# Exploring a minibinder for TsaE

The target is the bacterial tRNA threonylcarbamoyladenosine biosynthesis protein TsaE: MNTRVFESFSDKETFDIAFRIANNLKAKTGSVVVCLDGDLGVGKTVFAKGFGAGLGIKRDIVSPTFNIVKSYEGDKRLHHFDVYRISDISELDEIGFDEFIYDDAIVLIEWSKLIEEALPTNIIRVFISKDLEKGFDYRKIAVEGIDDEDFGN

The starting design is a 90-residue minibinder: HRKMTRAEFLAMIRAEAEEIAREHGAPELIGYTMRLVEAELDKNVAEYKKALKELLAYLEGLAPLHQRMFHKVMDKIQGEVNEYLKRQAQ

The two are predicted to dock like this:
């Protein structure tokens, strides 16, 4: 399991890092599941927007808070989940969660720890954190579960 | 020309925090929100850390859904702070 760390000093840099990650994942066949989490007030939405842009999605990416999931078409299909409202994991069965998770698509999940037991074992985890000693705009973006070969190393 | 003043921005943030606090019966969030935003505008790391620690402790006493709701609110507020600061630099 590899962890790669990116440093960002602005919303634009966070967007660009997310763009690069998504663009490199487009070449993968089958389902790719990316879990996105972070510190309070870290700016997960900026990451999500850059991620969608990296998949060639022209629509603005917004968290699907009420409907749990929203899907987008681009160079690769995106299923964007935000499960923060889930009180019972059985709600996932009602929307056919497994059909999304095993689709030939990229799946981006916010608040995934609420549904940990429903996740496949081979996932990418993104955690965005602050370090105030490096400035209020600083973000550390830690990415777990990617292959270094996916980024041309 | 049309740059919002610090006072106008803080008034806007306070109004948003007041509405959210009213909707969810959580008046303490107004104070924490204002402390965090003001500390960031003033680049006061020590006050920011103190306010954040107190907010996180307060959130632990709330129902889990309310804790998660406030995470989403603070993401929204942070986006507004970032946009305000970006415009002040132009």
């Amino acid at each position: 399991m590899n962890t790669r760390v990116f440093e960002s000093f602005s919303d634009k840099e966070t967007f660009d890092i997310a763009f690069r990650i998504a663009n490199n994942l487009k070449a993968k066949t089958g389902s790719v599941v990316v879990c996105l989490d972070g510190d309070l007030g870290v700016g997960k939405t900026v990451f999500a927007k850059g991620f969608g842009a990296g998949l060639g999605i022209k629509r603005d990416i917004v968290s699907p808070t009420f409907n749990i999931v929203k899907s987008y078409e681009g160079d690769k299909r995106l299923h964007h989940f935000d499960v923060y409202r889930i009180s019972d994991i059985s709600e996932l069965d009602e929307i056919g969660f497994d059909e999304f998770i095993y689709d030939d698509a990229i799946v981006l999940i916010e608040w995934s720890k609420l549904i940990e037991e429903a996740l496949p074992t081979n996932i990418i985890r993104v955690f965005i954190s602050k370090d105030l000693e490096k400035g209020f705009d600083y973000r550390k973006i830690a990415v777990e579960g990617i292959d270094d070969e996916d980024f041309g190393n | 020309h049309r740059k919002m003043t610090r006072a106008e921005f803080l008034a806007m943030i306070r109004a948003e925090a007041e509405e959210i606090a009213r909707e969810h019966g959580a008046p303490e969030l107004i104070g924490y929100t204002m402390r965090l935003v003001e500390a960031e505008l003033d680049k006061n790391v020590a006050e920011y850390k103190k306010a954040l620690k107190e907010l996180l402790a307060y959130l632990e006493g709330l129902a889990p859904l309310h804790q998660r709701m406030f995470h989403k609110v603070m993401d929204k507020i942070q986006g507004e702070v970032n946009e305000y600061l970006k415009r002040q630099a132009q």

The site centers on a glycine-rich target loop, L40 to G43, which leads into K44 and T45. Around it lie two further patches of the target, one formed by D82, Y84, R85 and W111, the other by K130, L132, E133, F136 and D137. The binder's fourth helix runs across the loop and the first patch, while its second and third helices meet the other.

All structures and outcomes here come from a structural model, so they are plausible predictions that no experiment has checked. Each design makes one substitution in the template, meaning the best design so far, and is compared with it.

## 1. What does K49R do in the third helix?

K49R leaves predicted binding about the same. The binder's lysine rests against target L132 and forms a salt bridge with E133, and arginine does both. Nearby, binder D75 trades a backbone hydrogen bond to target G41 for one to K44. Either long, positive side chain seems to suit position 49, and the starting design remains the template.

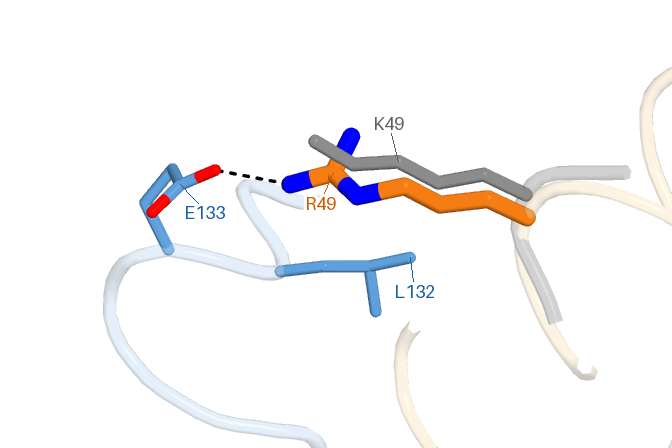
K49R beside target L132 and E133, with the old side chain in gray, the new one in orange and target residues in blue. Only one of the repeated predictions is pictured each time, with dashes for its possible hydrogen bonds; the description keeps to bonds found in a majority of the models.

## 2. How does D75F fare in the fourth helix?

D75F is predicted to bind far more weakly and is dropped. The binder's aspartate hydrogen-bonds to the backbone of target G41, V42 and G43. Loops like this often point several backbone NH groups inward, making a nest for a small negative group. Phenylalanine is bulky and cannot accept those bonds, which probably explains why the model can no longer place the binder reliably.

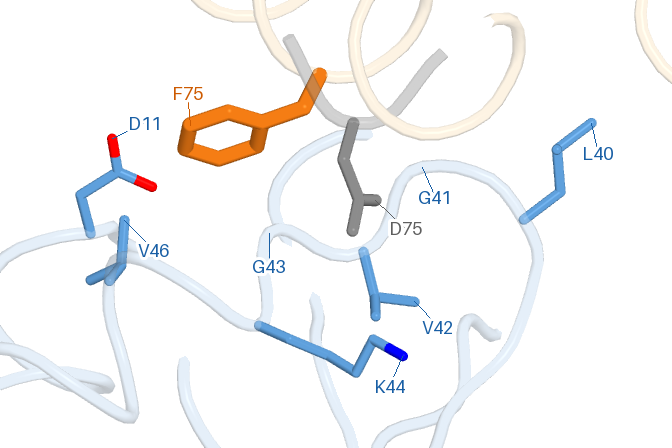
D75F with target D11, V46 and the stretch from L40 to K44.

## 3. What happens with K49P?

K49P gives a poorer predicted binder, so lysine stays. Proline still touches target L132 but cannot form the salt bridge to E133. Binder D75 also loses its bond to the target V42 backbone, although binder L56 picks up target L40. Since arginine is tolerated here, the cause could be the missing charge, proline's tendency to distort a helix, or both.

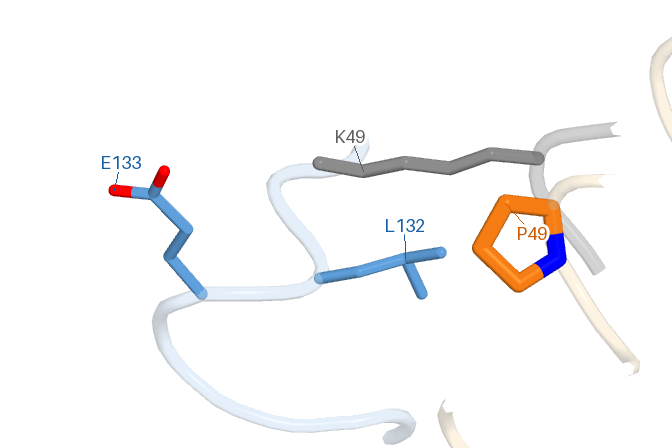
K49P alongside target L132 and E133.

## 4. What is the effect of M74Q?

By the score, M74Q is level with the template and is not adopted. Methionine in the binder's fourth helix lies against target L40, and glutamine keeps that contact, while binder D75 shifts a backbone bond from target G41 to K44. Glutamine is more polar but similar in length, and its hydrocarbon stem may cover the leucine well enough.

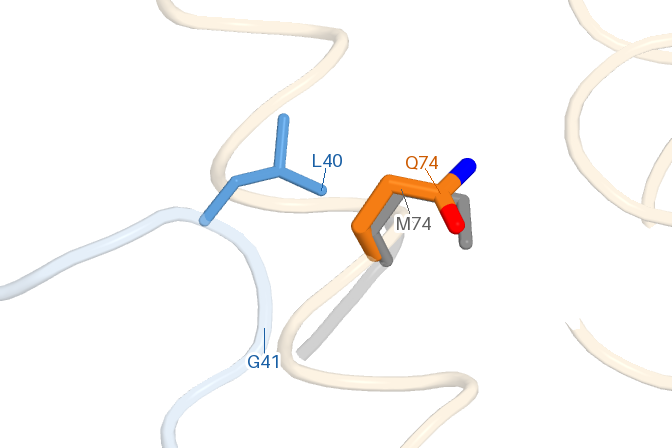
M74Q near target L40 and G41.

## 5. How does the design respond to K50A?

Predicted binding is essentially unchanged with K50A, and the template stands. Although position 50 adjoins binder K49 in the third helix, neither lysine nor alanine makes a lasting contact with the target. Consecutive helix residues point about 100 degrees apart, so neighbors can have very different roles.

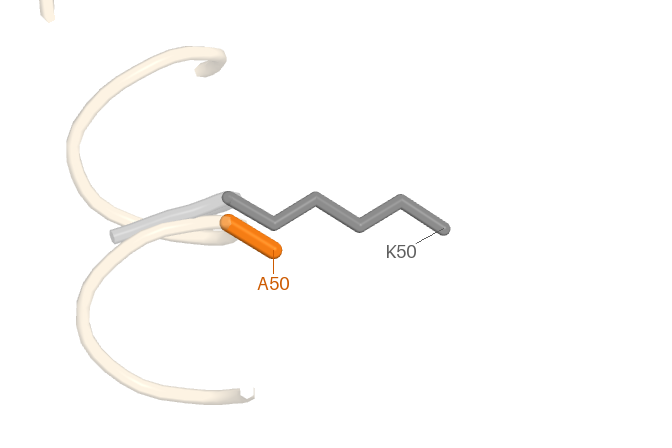
K50A, with no target residue close enough to be drawn.

## 6. What comes of T33V in the second helix?

T33V is neither a better nor a poorer predicted binder, so threonine is retained. Valine has much the same shape, with a methyl group in place of the hydroxyl. Neither residue engages the target consistently, leaving the added hydrophobicity with no evident role at the interface.

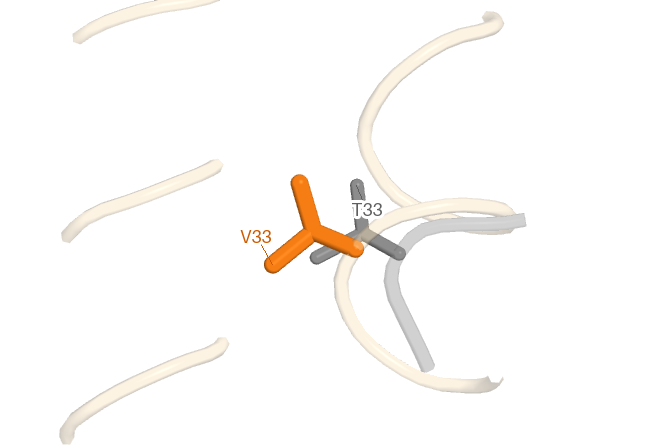
T33V, with no target residue within drawing range.

## 7. What does M74Y do?

M74Y is predicted to boost binding and becomes the template. Tyrosine sits against target L40 as methionine does, but offers a broad, rigid ring. Binder F70 now joins it on that leucine, and binder D75 gains a hydrogen bond to target T45 while giving up those to the G41 and V42 backbone.

Since glutamine makes no difference here, simply touching target L40 seems insufficient for a gain. Fuller aromatic coverage is a plausible explanation, though the repositioning of binder D75 may also contribute.

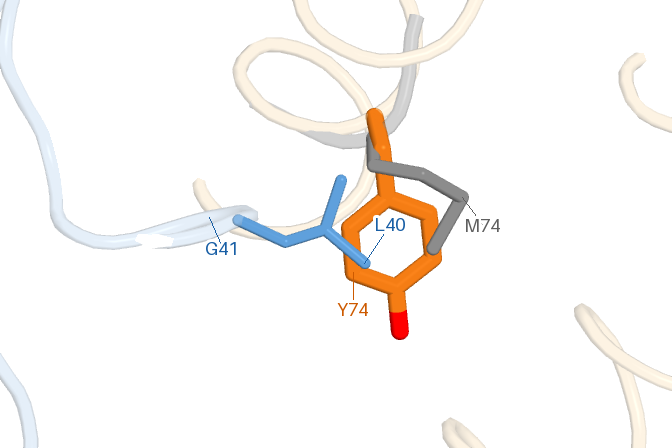
M74Y next to target L40 and G41.

## 8. How does L55Q fare in the third helix?

With L55Q, predicted binding is weaker, and the template keeps its leucine. Both side chains only graze target L40, so direct contacts do not explain the result. Binder V45 does lose touch with target L132. One possibility is that the leucine supports the binder's own helix packing, which a polar amide would unsettle.

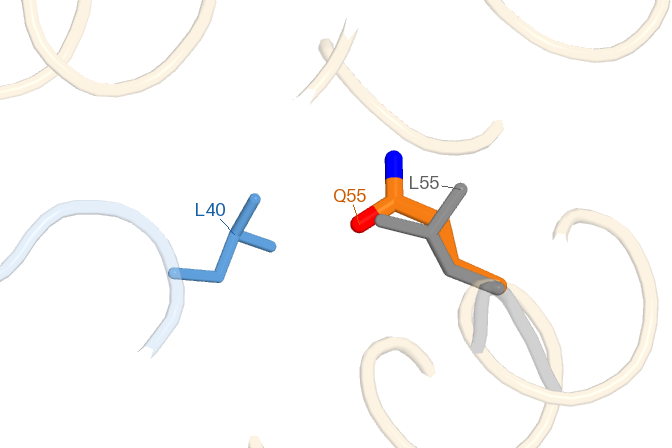
L55Q with target L40.

## 9. What is the effect of E16D in the first helix?

E16D scores about the same as the template and is left behind. It shortens the side chain by one carbon while preserving the negative charge. Neither form has a stable partner on the target, which fits the lack of an effect.

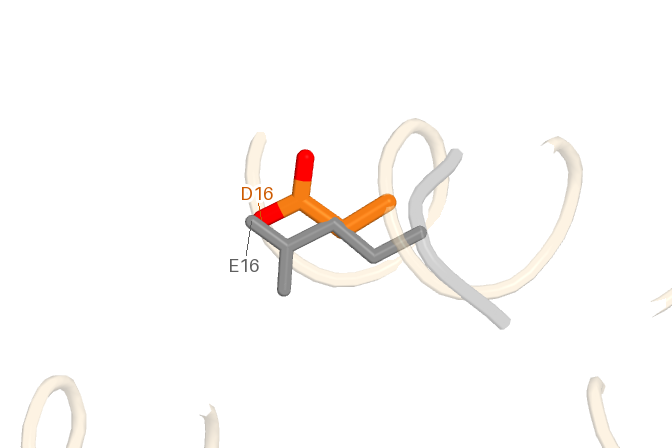
E16D, with no target residue near enough to appear.

## 10. What happens with Y48F?

Y48F is predicted to bind about as tightly as the template, which stays in place. Tyrosine in the binder's third helix nestles against target L132 and F136 and hydrogen-bonds to K130. Phenylalanine loses the bond but keeps both nonpolar contacts. The ring therefore appears to matter more than the hydroxyl, perhaps because water can readily satisfy the target's lysine instead.

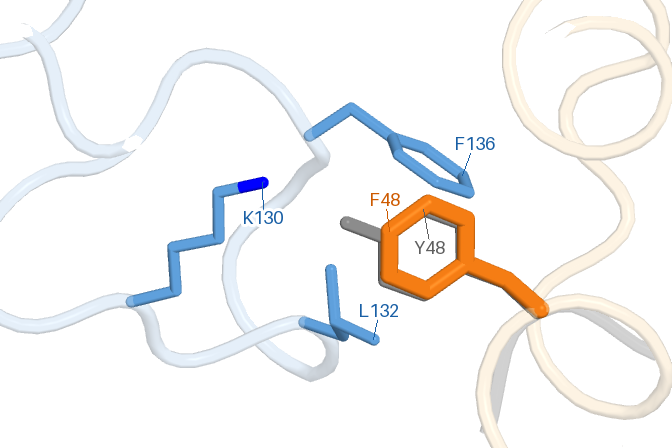
Y48F among target K130, L132 and F136.

## 11. What does N44F do in the loop before the third helix?

N44F is far inferior by the score and is discarded. The binder's asparagine only brushes target F136, yet with phenylalanine the model finds no dependable arrangement for the complex. That slight contact cannot account for so large a loss. Asparagine often shapes turns and caps helices, so the ring may disrupt the binder's loop, or it may crowd the target.

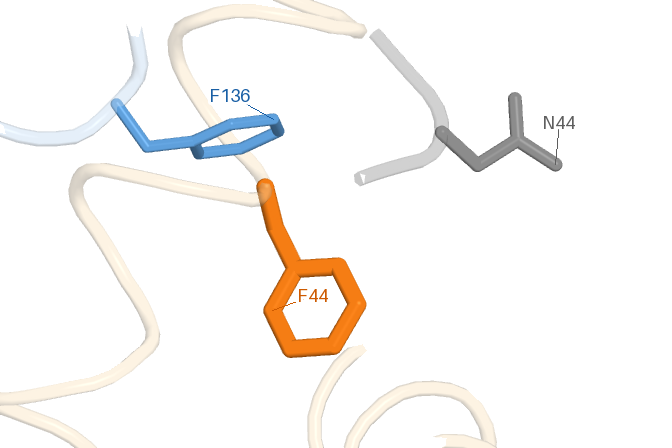
N44F near target F136, with the variant laid onto the earlier design's pose.

## 12. How does the design respond to L52Y?

L52Y makes no clear difference to predicted binding, so leucine remains. In the binder's third helix it hardly reaches target L40, whereas tyrosine makes full contact. With binder F70, H71 and Y74 already around that leucine in the template, another ring may have little left to add.

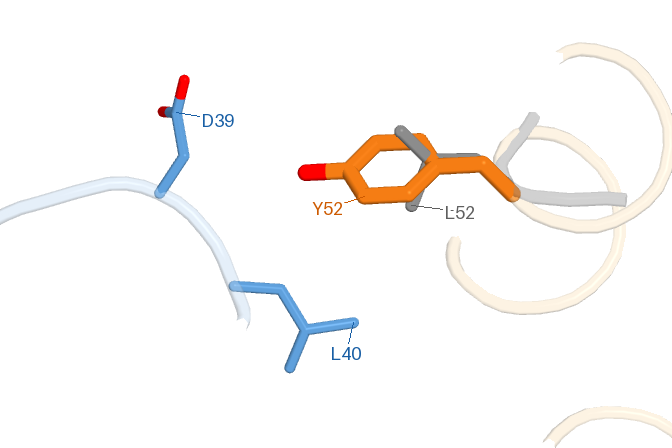
L52Y beside target D39 and L40.

## 13. What comes of Q78L in the fourth helix?

Q78L is predicted to diminish binding and is not carried forward. The binder's glutamine lies against target G41 and hydrogen-bonds to K130, while leucine keeps only the glycine contact. Binder V45, M69 and F70 also lose their respective contacts with target L132, Y84 and L40, and binder E83 comes close to the similarly negative target D11.

The amide may help hold the helix in position. Its bond to target K130 seems to count for more than the one from binder Y48, although the wider shifts could share the blame.

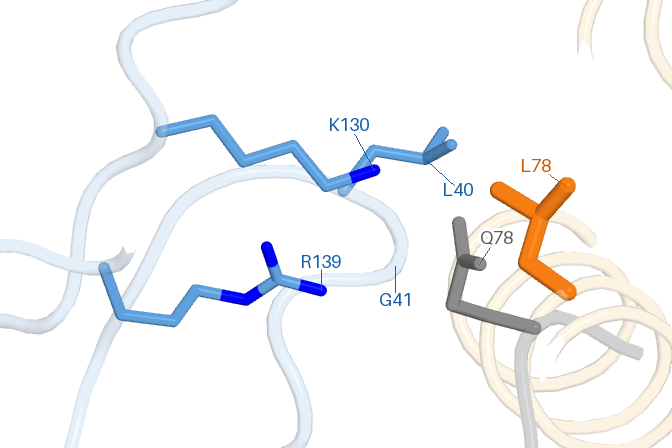
Q78L with target L40, G41, K130 and R139.

## 14. How does E40M fare in the second helix?

E40M is a much poorer predicted binder, so glutamate stays. The binder's glutamate leans on target F136 and sits near the negative D137. Methionine keeps the F136 contact and removes that apparent repulsion.

Elsewhere, binder K43 gains target F136 and binder D75 regains the target V42 backbone, but binder V45, M69 and F70 lose their respective contacts with target L132, Y84 and L40. The local contacts do not explain the size of the drop; the glutamate may help maintain the binder's shape or orientation.

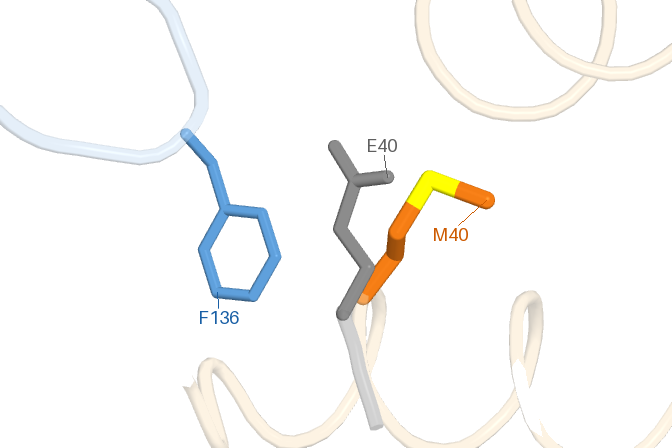
E40M against target F136.

## 15. What is the effect of L85K in the fourth helix?

L85K is superior by the score and becomes the template, with Y74 retained. The binder's leucine has no persistent contact with the target, whereas lysine forms a salt bridge with target D137. Its long, positive side chain reaches an acidic residue at the edge of the site, and this new pairing is the likely source of the gain.

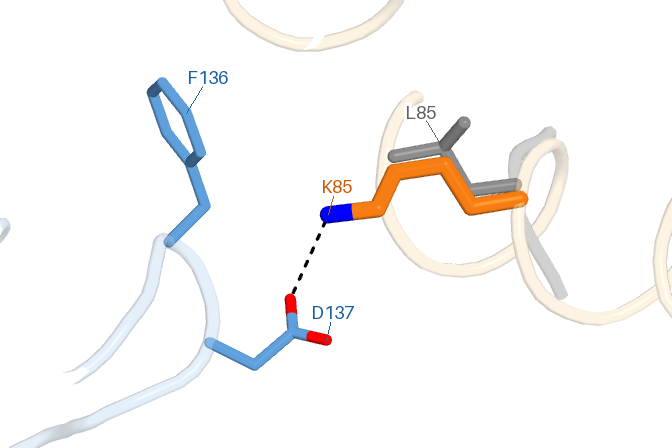
L85K near target F136 and D137.

## 16. What happens with H71R?

Predicted binding holds steady with H71R, and the template keeps histidine. In the binder's fourth helix, both residues lie against target L40 and W111. Arginine's hydrocarbon stem and flat end can plausibly stand in for the histidine ring, and its charge finds no new partner.

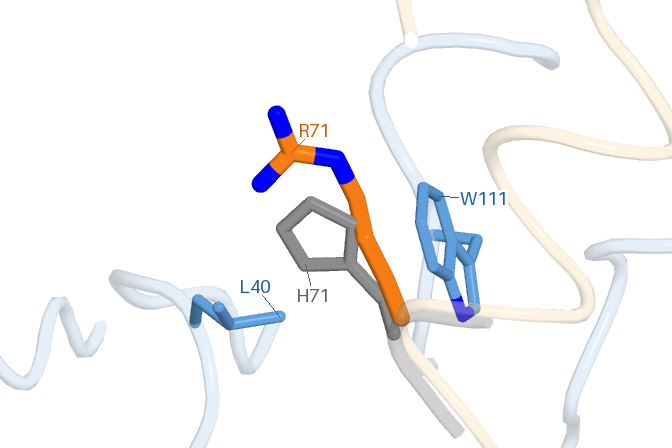
H71R with target L40 and W111.

## Which design comes out on top?

The best design carries M74Y and L85K. It is predicted to bind far more tightly than the starting design, and the model is confident in its interface.

Its sequence is: HRKMTRAEFLAMIRAEAEEIAREHGAPELIGYTMRLVEAELDKNVAEYKKALKELLAYLEGLAPLHQRMFHKVYDKIQGEVNEYKKRQAQ

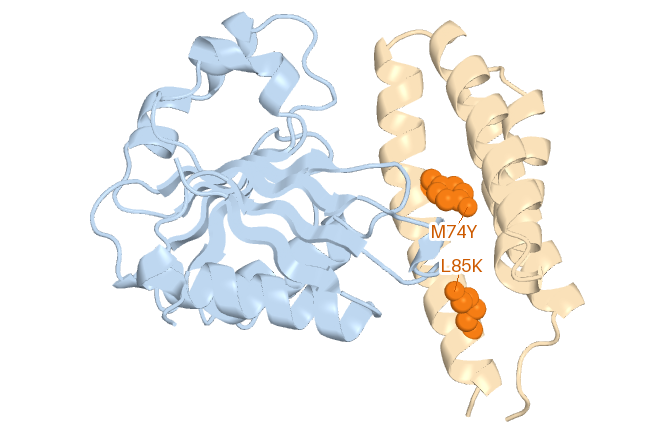
The whole final complex, with the target in pale blue, the binder in pale orange and side chains that differ from the start as orange spheres.

## What does TsaE want from a binder?

The predictions favor a small, negative side chain at binder position 75, where the best design's aspartate hydrogen-bonds to target G43, K44 and T45. Close by, they favor a polar glutamine at binder position 78 to meet target K130, and a lysine at binder position 85 to pair with target D137.

Nonpolar contact surrounds these polar anchors. Binder F70, H71 and Y74 cover target L40, with tyrosine the best residue tried at position 74 and arginine tolerated at 71. Target L132 and F136 accept either tyrosine or phenylalanine at binder position 48, and lysine or arginine serves at binder position 49. Binder L65, R68, M69 and K72 engage target Y84, with K72 also pairing with target D82, while binder N82 hydrogen-bonds to target D11; these positions are not varied here.

The predictions argue against phenylalanine at binder positions 44 and 75, proline at 49, glutamine at 55, leucine at 78 and methionine at 40. They favor keeping binder E40, N44 and L55 even though their contacts look unhelpful or slight, since such residues may support the shape that presents the rest of the interface.